Biochemist: The target is RuvC from Paramagnetospirillum magneticum, an enzyme that cuts Holliday junctions in DNA.

Its sequence is: MRILGLDPGLRNTGWGIIDAVDNRLRHVADGVIRPDASAALAERLVQLHDGIMAVIADFSPDEAAVEETFVNMNPASTLKLGQARGVVLLVPAKSGLPVGEYAATLVKQSVVGTGRAAKEQVGMMVKTLLPGCLAATADAADALAVAICHAHHRGTQQKLARAVAR

The starting minibinder, 72 residues long, is: MSETMRRRMKAFRKAFAKFTLEEKRSYVKLYREEVLPLYRRGELGGIAPLIVPIHEEAVRLLAAELARRGLQ

In silico complex, binder last:
């Protein structure tokens, strides 16, 4: 099963693709979509949309996973992040992908074993868990972490569904 | 140890070697204080066999470096 992980941001949206079979994780690709900072908001949202569409077209993921937005104390930043996150959720959903949403602490817990890990610790563990991954940016590593989180929680949800059905 | 885990360990050792001593101490401290207690209570879940061996290797590597440098 192929998972697209997404770390939303209007300036930088990280994306990562992994293959997950049982407990095996394999890196496929990663990158960052960087809308033109000099363009108007609407055009930046179009660029983000087109970038995610291109990733979906190139890699044909089966499911998507998106990090939940943390509301910060700056209302203007929160609004802009929400606008970007809206596009990040819409594109995979409109493409017919199931979309999982995960809190940042759960993502960190799934990769390092605790929600209190620093970003550098998360990034190192992502590269360790995905041998051959050369994720050059924190945004790409964060997106891969979201995909790993989805792989782990998707398996748990399958086990619970089977237990309930019995 | 599986071939996949051998590859993971090799990658980890390379990445961990690039950390400063303070970063290595912070990583091991995080393991001992936050991750290991969850593991011992059985609360780490299905990720335990994936991540615990990596954390234990960090403990071993830090201990070896401190010994080489005559540090605590």
């Amino acid at each position: 099963m192929r998972i697209l992980g997404l770390d939303p941001g209007l300036r930088n949206t990280g994306w990562g693709i992994i293959d997950a079979v049982d407990n095996r994780l394999r890196h496929v690709a990663d990158g960052v979509i960087r809308p033109d900072a000099s363009a108007a908001l609407a055009e930046r949202l179009v660029q983000l949309h087109d970038g995610i569409m291109a990733v979906i077209a190139d890699f044909s993921p089966d499911e998507a996973a998106v990090e939940e937005t943390f509301v910060n104390m700056n209302p203007a930043s929160t609004l802009k992040l929400g606008q970007a996150r809206g596009v990040v959720l819409l594109v995979p959903a409109k493409s017919g992908l199931p979309v999982g949403e995960y809190a940042a602490t759960l993502v960190k817990q799934s990769v390092v074993g605790t929600g209190r890990a620093a970003k550098e610790q998360v990034g190192m563990m992502v590269k360790t868990l995905l041998p051959g991954c050369l994720a050059a940016t924190a945004d790409a590593a964060d997106a891969l972490a979201v995909a790993i989180c989805h792989a782990h929680h998707r398996g748990t949800q399958q086990k619970l569904a089977r237990a309930v059905a019995r | 140890m599986s071939e996949t885990m051998r590859r993971r360990m090799k990658a980890f050792r390379k990445a961990f070697a690039k950390f400063t001593l303070e970063e290595k101490r912070s990583y091991v401290k995080l393991y001992r204080e936050e991750v290991l207690p969850l593991y011992r209570r059985g609360e780490l879940g299905g990720i335990a066999p994936l991540i615990v061996p990596i954390h234990e290797e960090a403990v071993r590597l830090l201990a070896a470096e401190l010994a080489r440098r005559g540090l605590q």

Where do they meet?

Structural biologist: The site spans the target's helical stretch around Ser110, the loop from Gly113 to Ala117, and the helix bearing Gln121, Met124, Met125 and Thr128. All three binder helices contribute. Every structure and binding effect here is computed, with no experimental measurement behind it. Each variant is built on and compared with the best design so far, the template.

Biochemist: Binder Leu38, in helix 2, grazes target Gly113, while Ile51, in helix 3, rests on target Met125. Suppose Leu38Phe and Ile51Arg are introduced. What happens to binding?

Structural biologist: It would probably weaken greatly, and no reliable bound arrangement emerges. Burying a charge against methionine may be costly, but the two mutations aren't separated here.

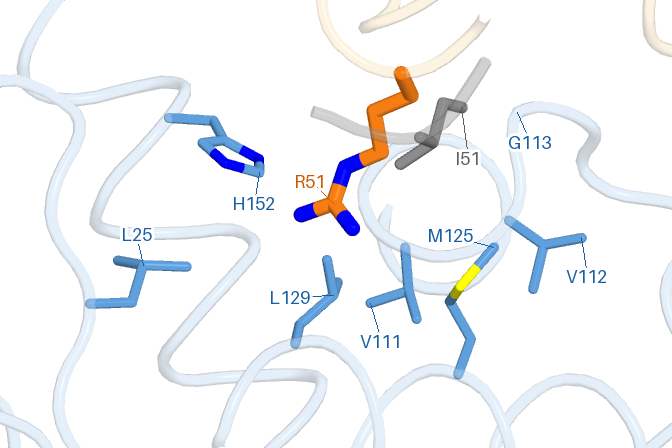
Ile51Arg overlaid on the template's pose, with the old side chain gray, the new one orange, and target residues including Val112, Met125 and Leu129 blue. Each close-up shows one of several predicted models, with close polar atoms joined by dashes; a bond that most other predictions lack is treated as absent in the text.

Biochemist: Leu50, in binder helix 3, lightly touches target Leu129 and His152. Does Leu50Trp leave binding intact?

Structural biologist: No, it is predicted to impair binding severely. The binder's placement becomes uncertain, perhaps because the indole is too large. Light contact need not mean spare room.

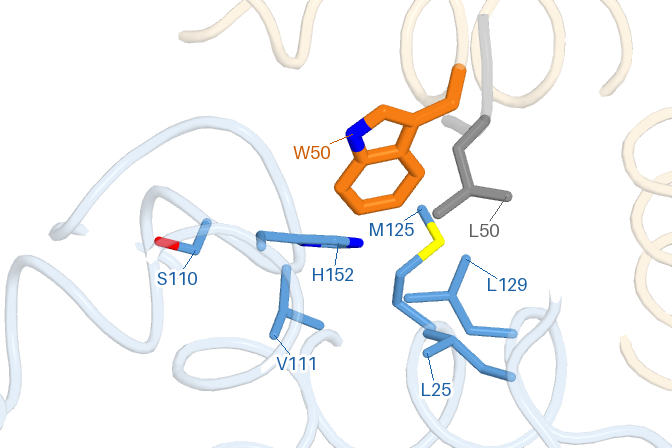
Leu50Trp with target Met125, Leu129 and His152.

Biochemist: Binder loop residue Ile47 lies against target Ser110 and His152. Following Ile47Val, how does the variant compare with the template?

Structural biologist: It is expected to bind worse, with no dependable pose. Valine is just one carbon smaller, suggesting that isoleucine's reach matters.

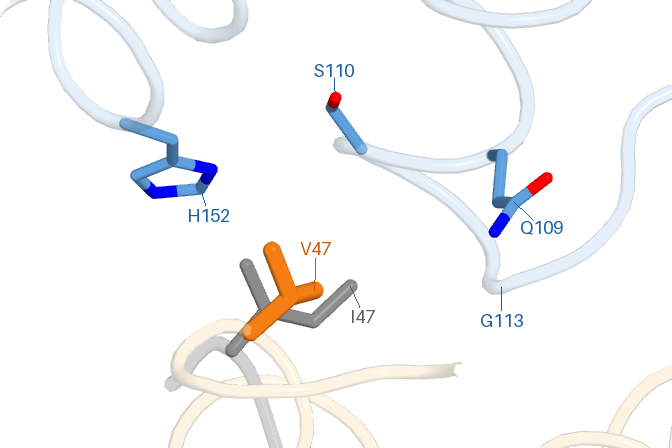
Ile47Val with target Gln109, Ser110 and His152.

Biochemist: Ala15, in binder helix 1, contacts target Met124. Tell me if Ala15His compromises binding.

Structural biologist: It doesn't; it greatly strengthens predicted binding, and this variant becomes the template. Histidine keeps the Met124 contact and reaches target Lys127. Its ring probably covers surface that alanine leaves bare, while tolerating polar surroundings.

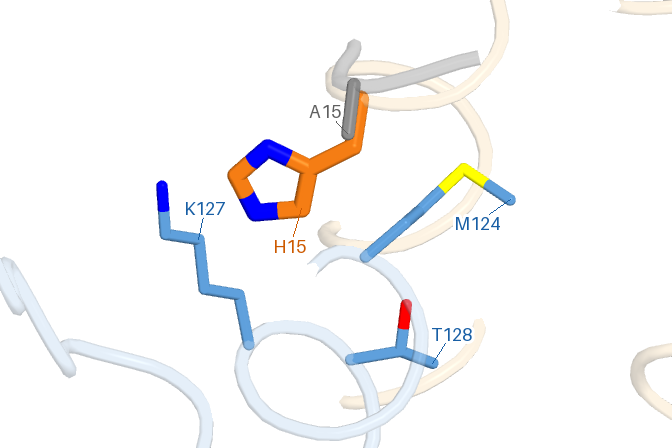
Ala15His with target Met124, Lys127 and Thr128.

Biochemist: Suppose that histidine, lying against target Met124 and Lys127, is replaced through His15Met. What happens?

Structural biologist: Binding would probably weaken, so histidine stays. Methionine touches both residues and target Thr128, but binder Phe16 loses target Met124, and binder Leu50 loses target Leu129. A flat ring may fit the surrounding packing better than a flexible chain does.

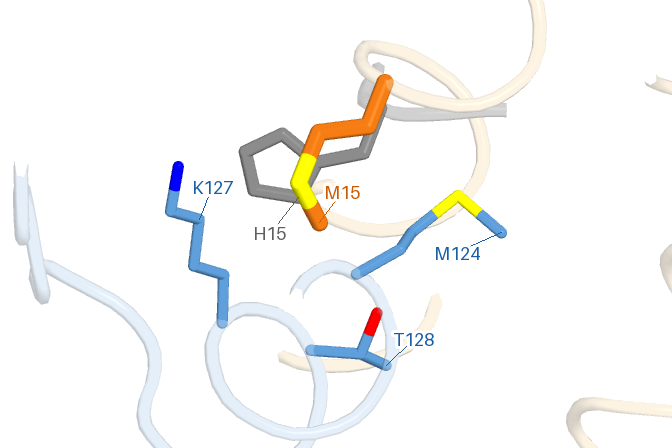
His15Met with target Met124, Lys127 and Thr128.

Biochemist: Val35, in binder helix 2, sits against target Gly113 and Thr114. Does Val35Tyr leave binding intact?

Structural biologist: No, modelled binding suffers badly, and the binder cannot be placed with confidence. Glycine lets a partner come close to the backbone, which probably leaves room for valine but not an aromatic ring.

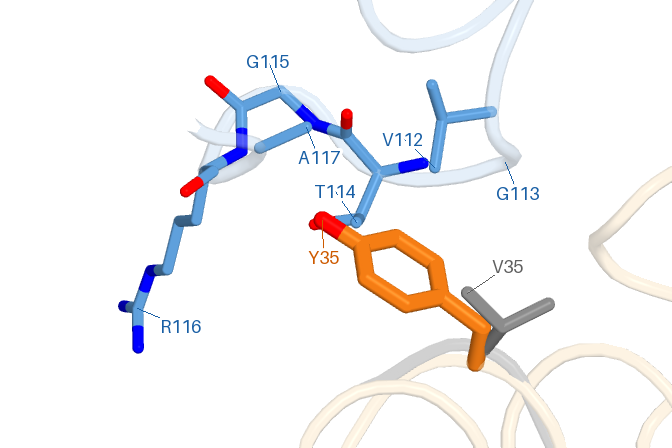
Val35Tyr overlaid on the template's pose, with target Gly113, Thr114 and Arg116.

Biochemist: On the same binder helix, Leu30 meets target Thr114 and Ala117. Following Leu30Phe, how does binding compare?

Structural biologist: It is predicted to be far worse than the template's, with no trustworthy pose. Both side chains are hydrophobic, so the likely problem is the ring's size and shape beside the target loop.

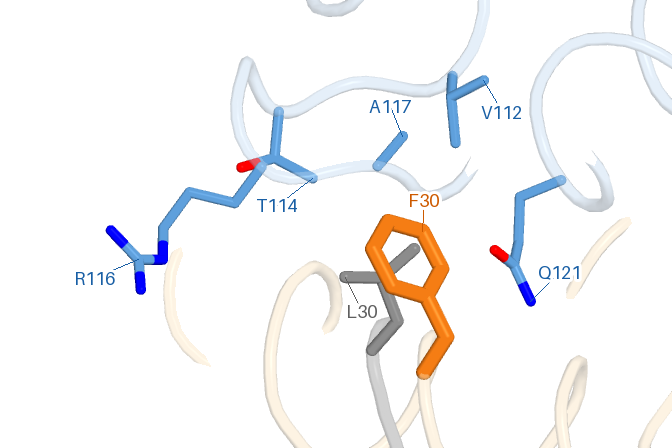
Leu30Phe with target Thr114, Ala117 and Gln121.

Biochemist: Also in binder helix 2, Glu23 has no consistent target contact, and Leu38 skims target Gly113. Tell me if Glu23Gln with Leu38Ala compromises binding.

Structural biologist: It doesn't; predicted binding strengthens, and both enter the template. Gln23 brushes target Glu120, Ala38 makes no lasting contact, and binder Phe19 gains packing against Glu120, although binder Leu50 loses target Leu129. Removing a negative charge near Glu120 may ease repulsion, and alanine may relieve crowding, but neither mutation can be credited alone.

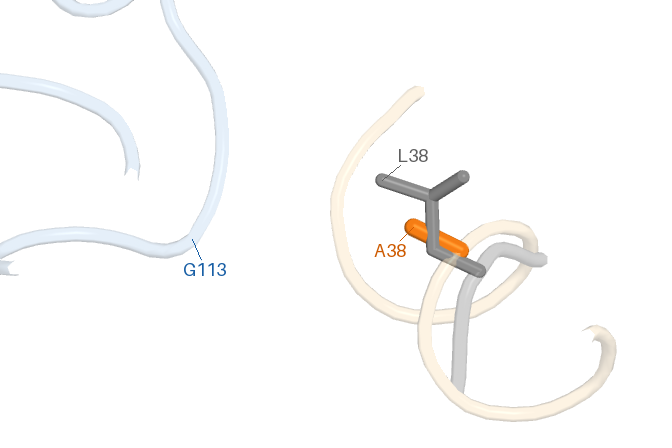
Leu38Ala with target Gly113.

Biochemist: Arg7, in binder helix 1, leans on target Pro131. Suppose Arg7Gln is introduced. What follows?

Structural biologist: Probably little change in binding, and the template keeps arginine. Glutamine still meets Pro131, though binder Phe19 loses its contact with target Glu120. Packing against this proline apparently needs no positive charge.

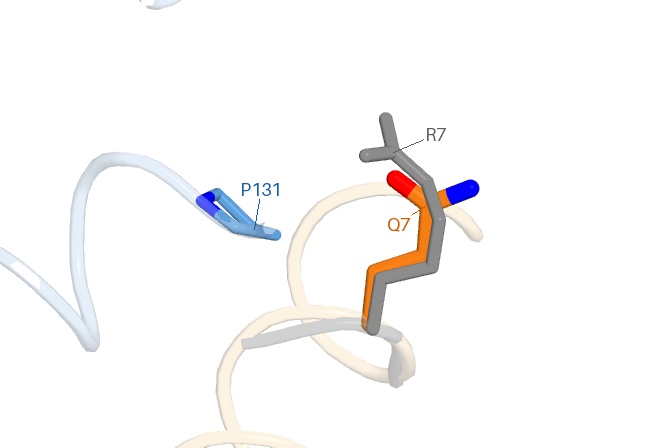
Arg7Gln with target Pro131.

Biochemist: Back to binder Val35, against target Gly113 and Thr114. Does Val35His leave binding intact?

Structural biologist: No, it sharply impairs computed binding. Histidine retains Gly113 but loses Thr114, and new packing by binder His55 on target Val112 and Met125 doesn't compensate. As with tyrosine, a ring seems ill suited to this close approach.

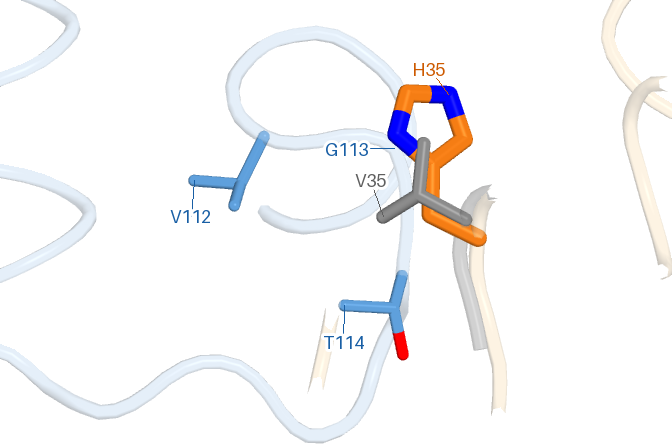
Val35His with target Val112, Gly113 and Thr114.

Biochemist: Its neighbour Glu34 touches target Thr114 and forms a salt bridge with target Arg116. Following Glu34Gln, how does the variant compare?

Structural biologist: It is expected to bind comparably, and the template is unchanged. Glutamine gives up the salt bridge but lies against both residues. The charge pair may be worth little overall, as is common where water competes for the charges.

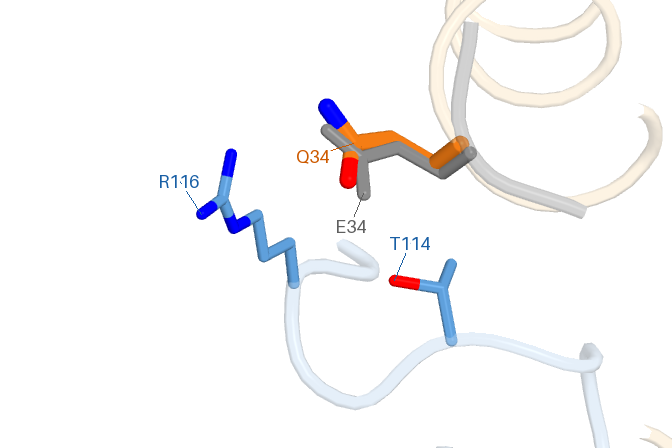
Glu34Gln with target Thr114 and Arg116.

Biochemist: Binder Phe16, in helix 1, contacts target Met124, and binder Ile51 contacts target Met125. Tell me if Phe16Asn with Ile51Arg compromises binding.

Structural biologist: Yes, predicted binding is heavily compromised, and no convincing complex emerges. Both mutations put polar groups where hydrophobic side chains meet methionine, a plausible cause. Ile51Arg again has a companion, so its own share is unknown.

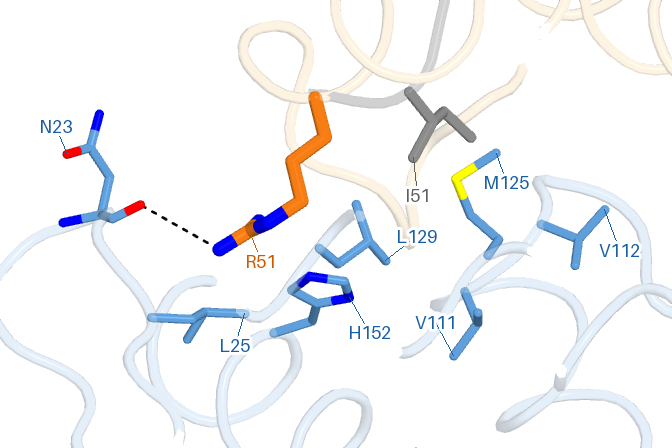
Ile51Arg with target Val111, Val112, Met125 and Leu129.

Biochemist: Binder loop residue Phe19 covers target Glu120 and Met124, while binder Val35 meets target Gly113 and Thr114. Suppose Phe19Lys and Val35Leu are introduced. What happens?

Structural biologist: Binding would likely be much weaker. Yet both positions keep their partners, Lys19 adds a salt bridge to Glu120, and binder Leu50 and His55 gain packing. The contacts don't explain the drop. Leucine may be too large at position 35, or the ring at 19 may matter.

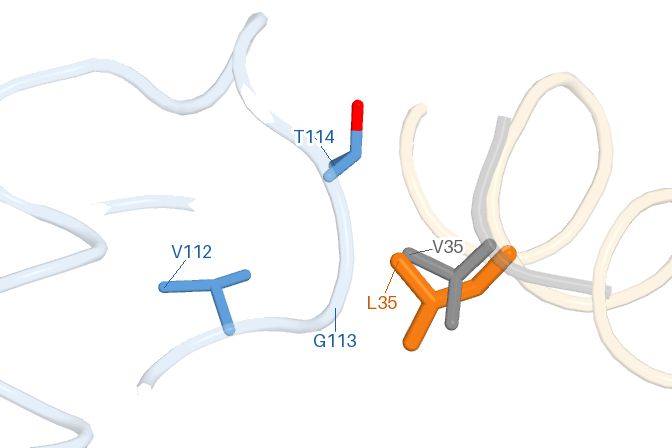
Val35Leu with target Val112, Gly113 and Thr114.

Biochemist: Tyr27, in binder helix 2, rests against target Gln121 and Met124. Does Tyr27Phe leave binding intact?

Structural biologist: Yes, and it is predicted to improve it, making this the template. Phenylalanine keeps both contacts and adds target Met125. Dropping the hydroxyl probably lets the ring settle against the methionines without burying a polar group.

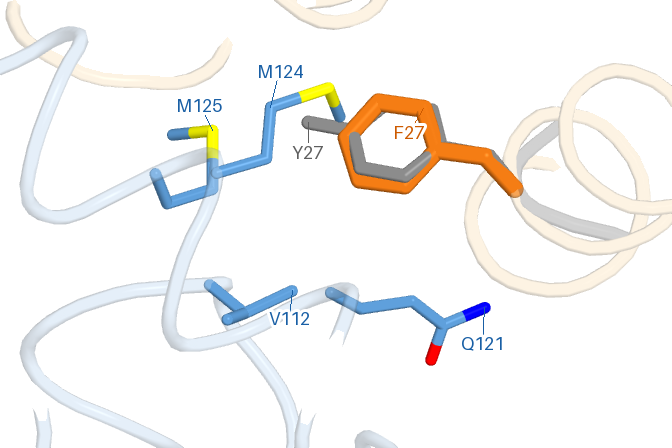
Tyr27Phe with target Gln121, Met124 and Met125.

Biochemist: Glu43, in a binder loop, only just reaches target Gln109. Following Glu43Ser, how does binding compare?

Structural biologist: It is modelled as comparable, and the mutation isn't carried forward. Serine makes the same glancing contact, suggesting that this position contributes little.

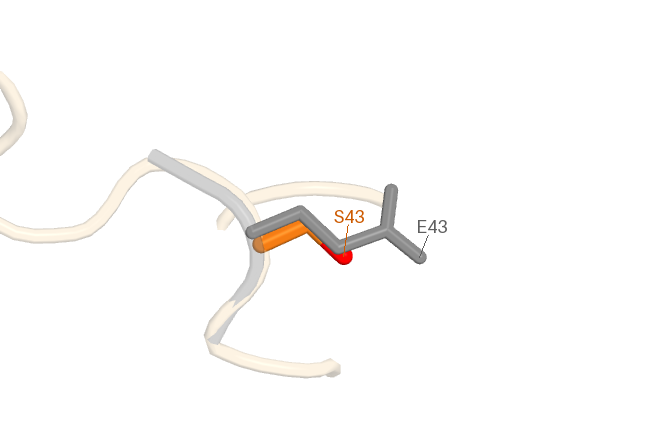
Glu43Ser, with no target residue near enough to show.

Biochemist: Binder Phe16 meets target Met124, and binder Leu30 meets target Thr114 and Ala117. Tell me if Phe16Leu with Leu30Phe compromises binding.

Structural biologist: Yes, expected binding falls steeply. Leu16 has no stable target contact, and Phe30 trades the loop for target Gln121. Leucine may be too short at 16, but Leu30Phe is already very damaging alone in an earlier template and could account for the loss.

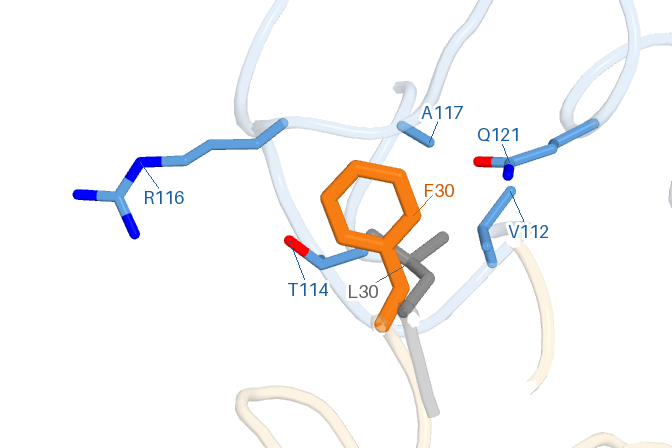
Leu30Phe with target Thr114, Ala117 and Gln121.

Biochemist: Binder loop residue Gly46 makes no regular contact with the target. Suppose Gly46Ile is introduced. What happens to binding?

Structural biologist: Probably little change at all, so glycine stays. Isoleucine reaches target His152 and Gly155, but packing at the rim may be worth little, or be offset by strain in the binder loop.

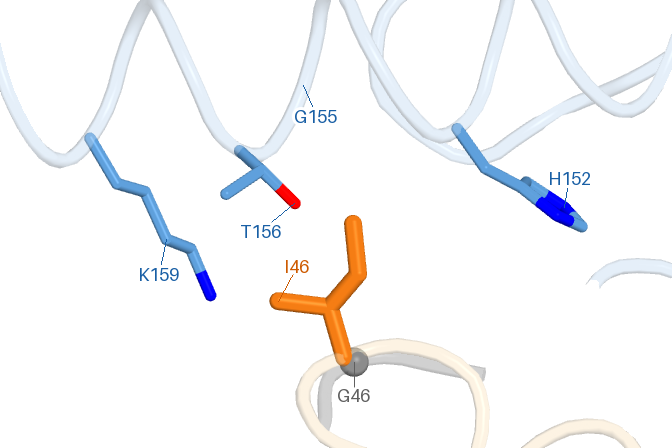
Gly46Ile with target His152 and Gly155.

Biochemist: Binder Phe16 and Phe27 both touch target Met124, and Phe27 also meets target Gln121 and Met125. Does Phe16Pro with Phe27Asn leave binding intact?

Structural biologist: No, predicted binding is drastically impaired. Pro16 holds no persistent contact, and Asn27 keeps only Gln121. Binder Ser26 loses its hydrogen bond to that glutamine, while binder Leu30 and Glu34 shift their contacts along the target loop. Losing both rings probably uncovers the methionines, and proline may distort helix 1, though these effects can't be separated.

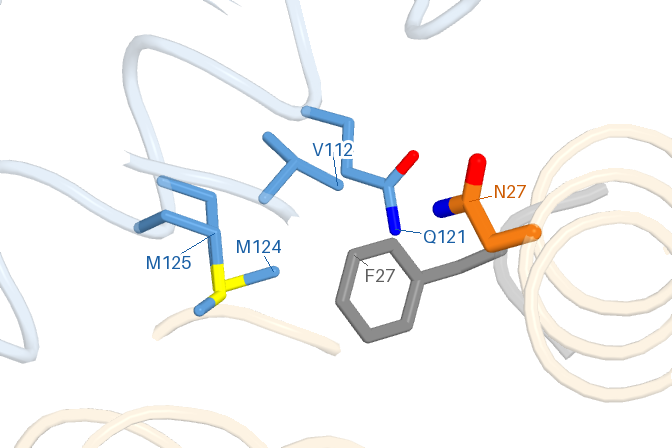
Phe27Asn with target Gln121, Met124 and Met125.

Biochemist: Which design comes out best overall?

Structural biologist: The one carrying Ala15His, Glu23Gln, Tyr27Phe and Leu38Ala. It is predicted to bind far better than the start, with a confidently modelled interface.

Its sequence is: MSETMRRRMKAFRKHFAKFTLEQKRSFVKLYREEVLPAYRRGELGGIAPLIVPIHEEAVRLLAAELARRGLQ

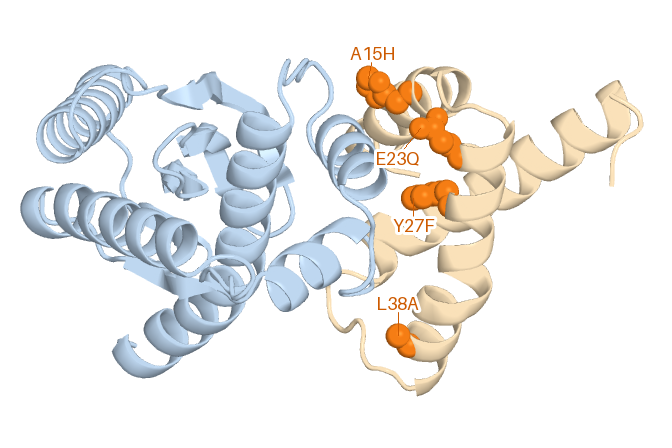
The final complex, with the target pale blue, the binder pale orange, and side chains that differ from the start as orange spheres.

Biochemist: So what does this target want from a binder?

Structural biologist: The predictions favor hydrophobic cover over target Met124, Met125 and Thr128, supplied by binder Phe12, Phe16, Phe19, Phe27, Ile51 and Ile54. They prefer phenylalanine to tyrosine at binder position 27, and histidine at 15, reaching target Lys127. Glutamine at 23 and alanine at 38 are favored as a pair. Binder Arg8 and His55 hydrogen-bond to the target backbone, though no variant tests them.

Elsewhere, they favor closely fitted aliphatic side chains: binder Leu30 and Val35 against the target loop, Ile47 against target Ser110 and His152, and leucine at 50. They argue against added bulk at binder positions 30, 35 and 50, shortening Ile47, and combinations that strip hydrophobic side chains from the target's methionines. The charges at binder positions 7, 34 and 43 each appear dispensable, and an extra contact or salt bridge is no guarantee of better predicted binding.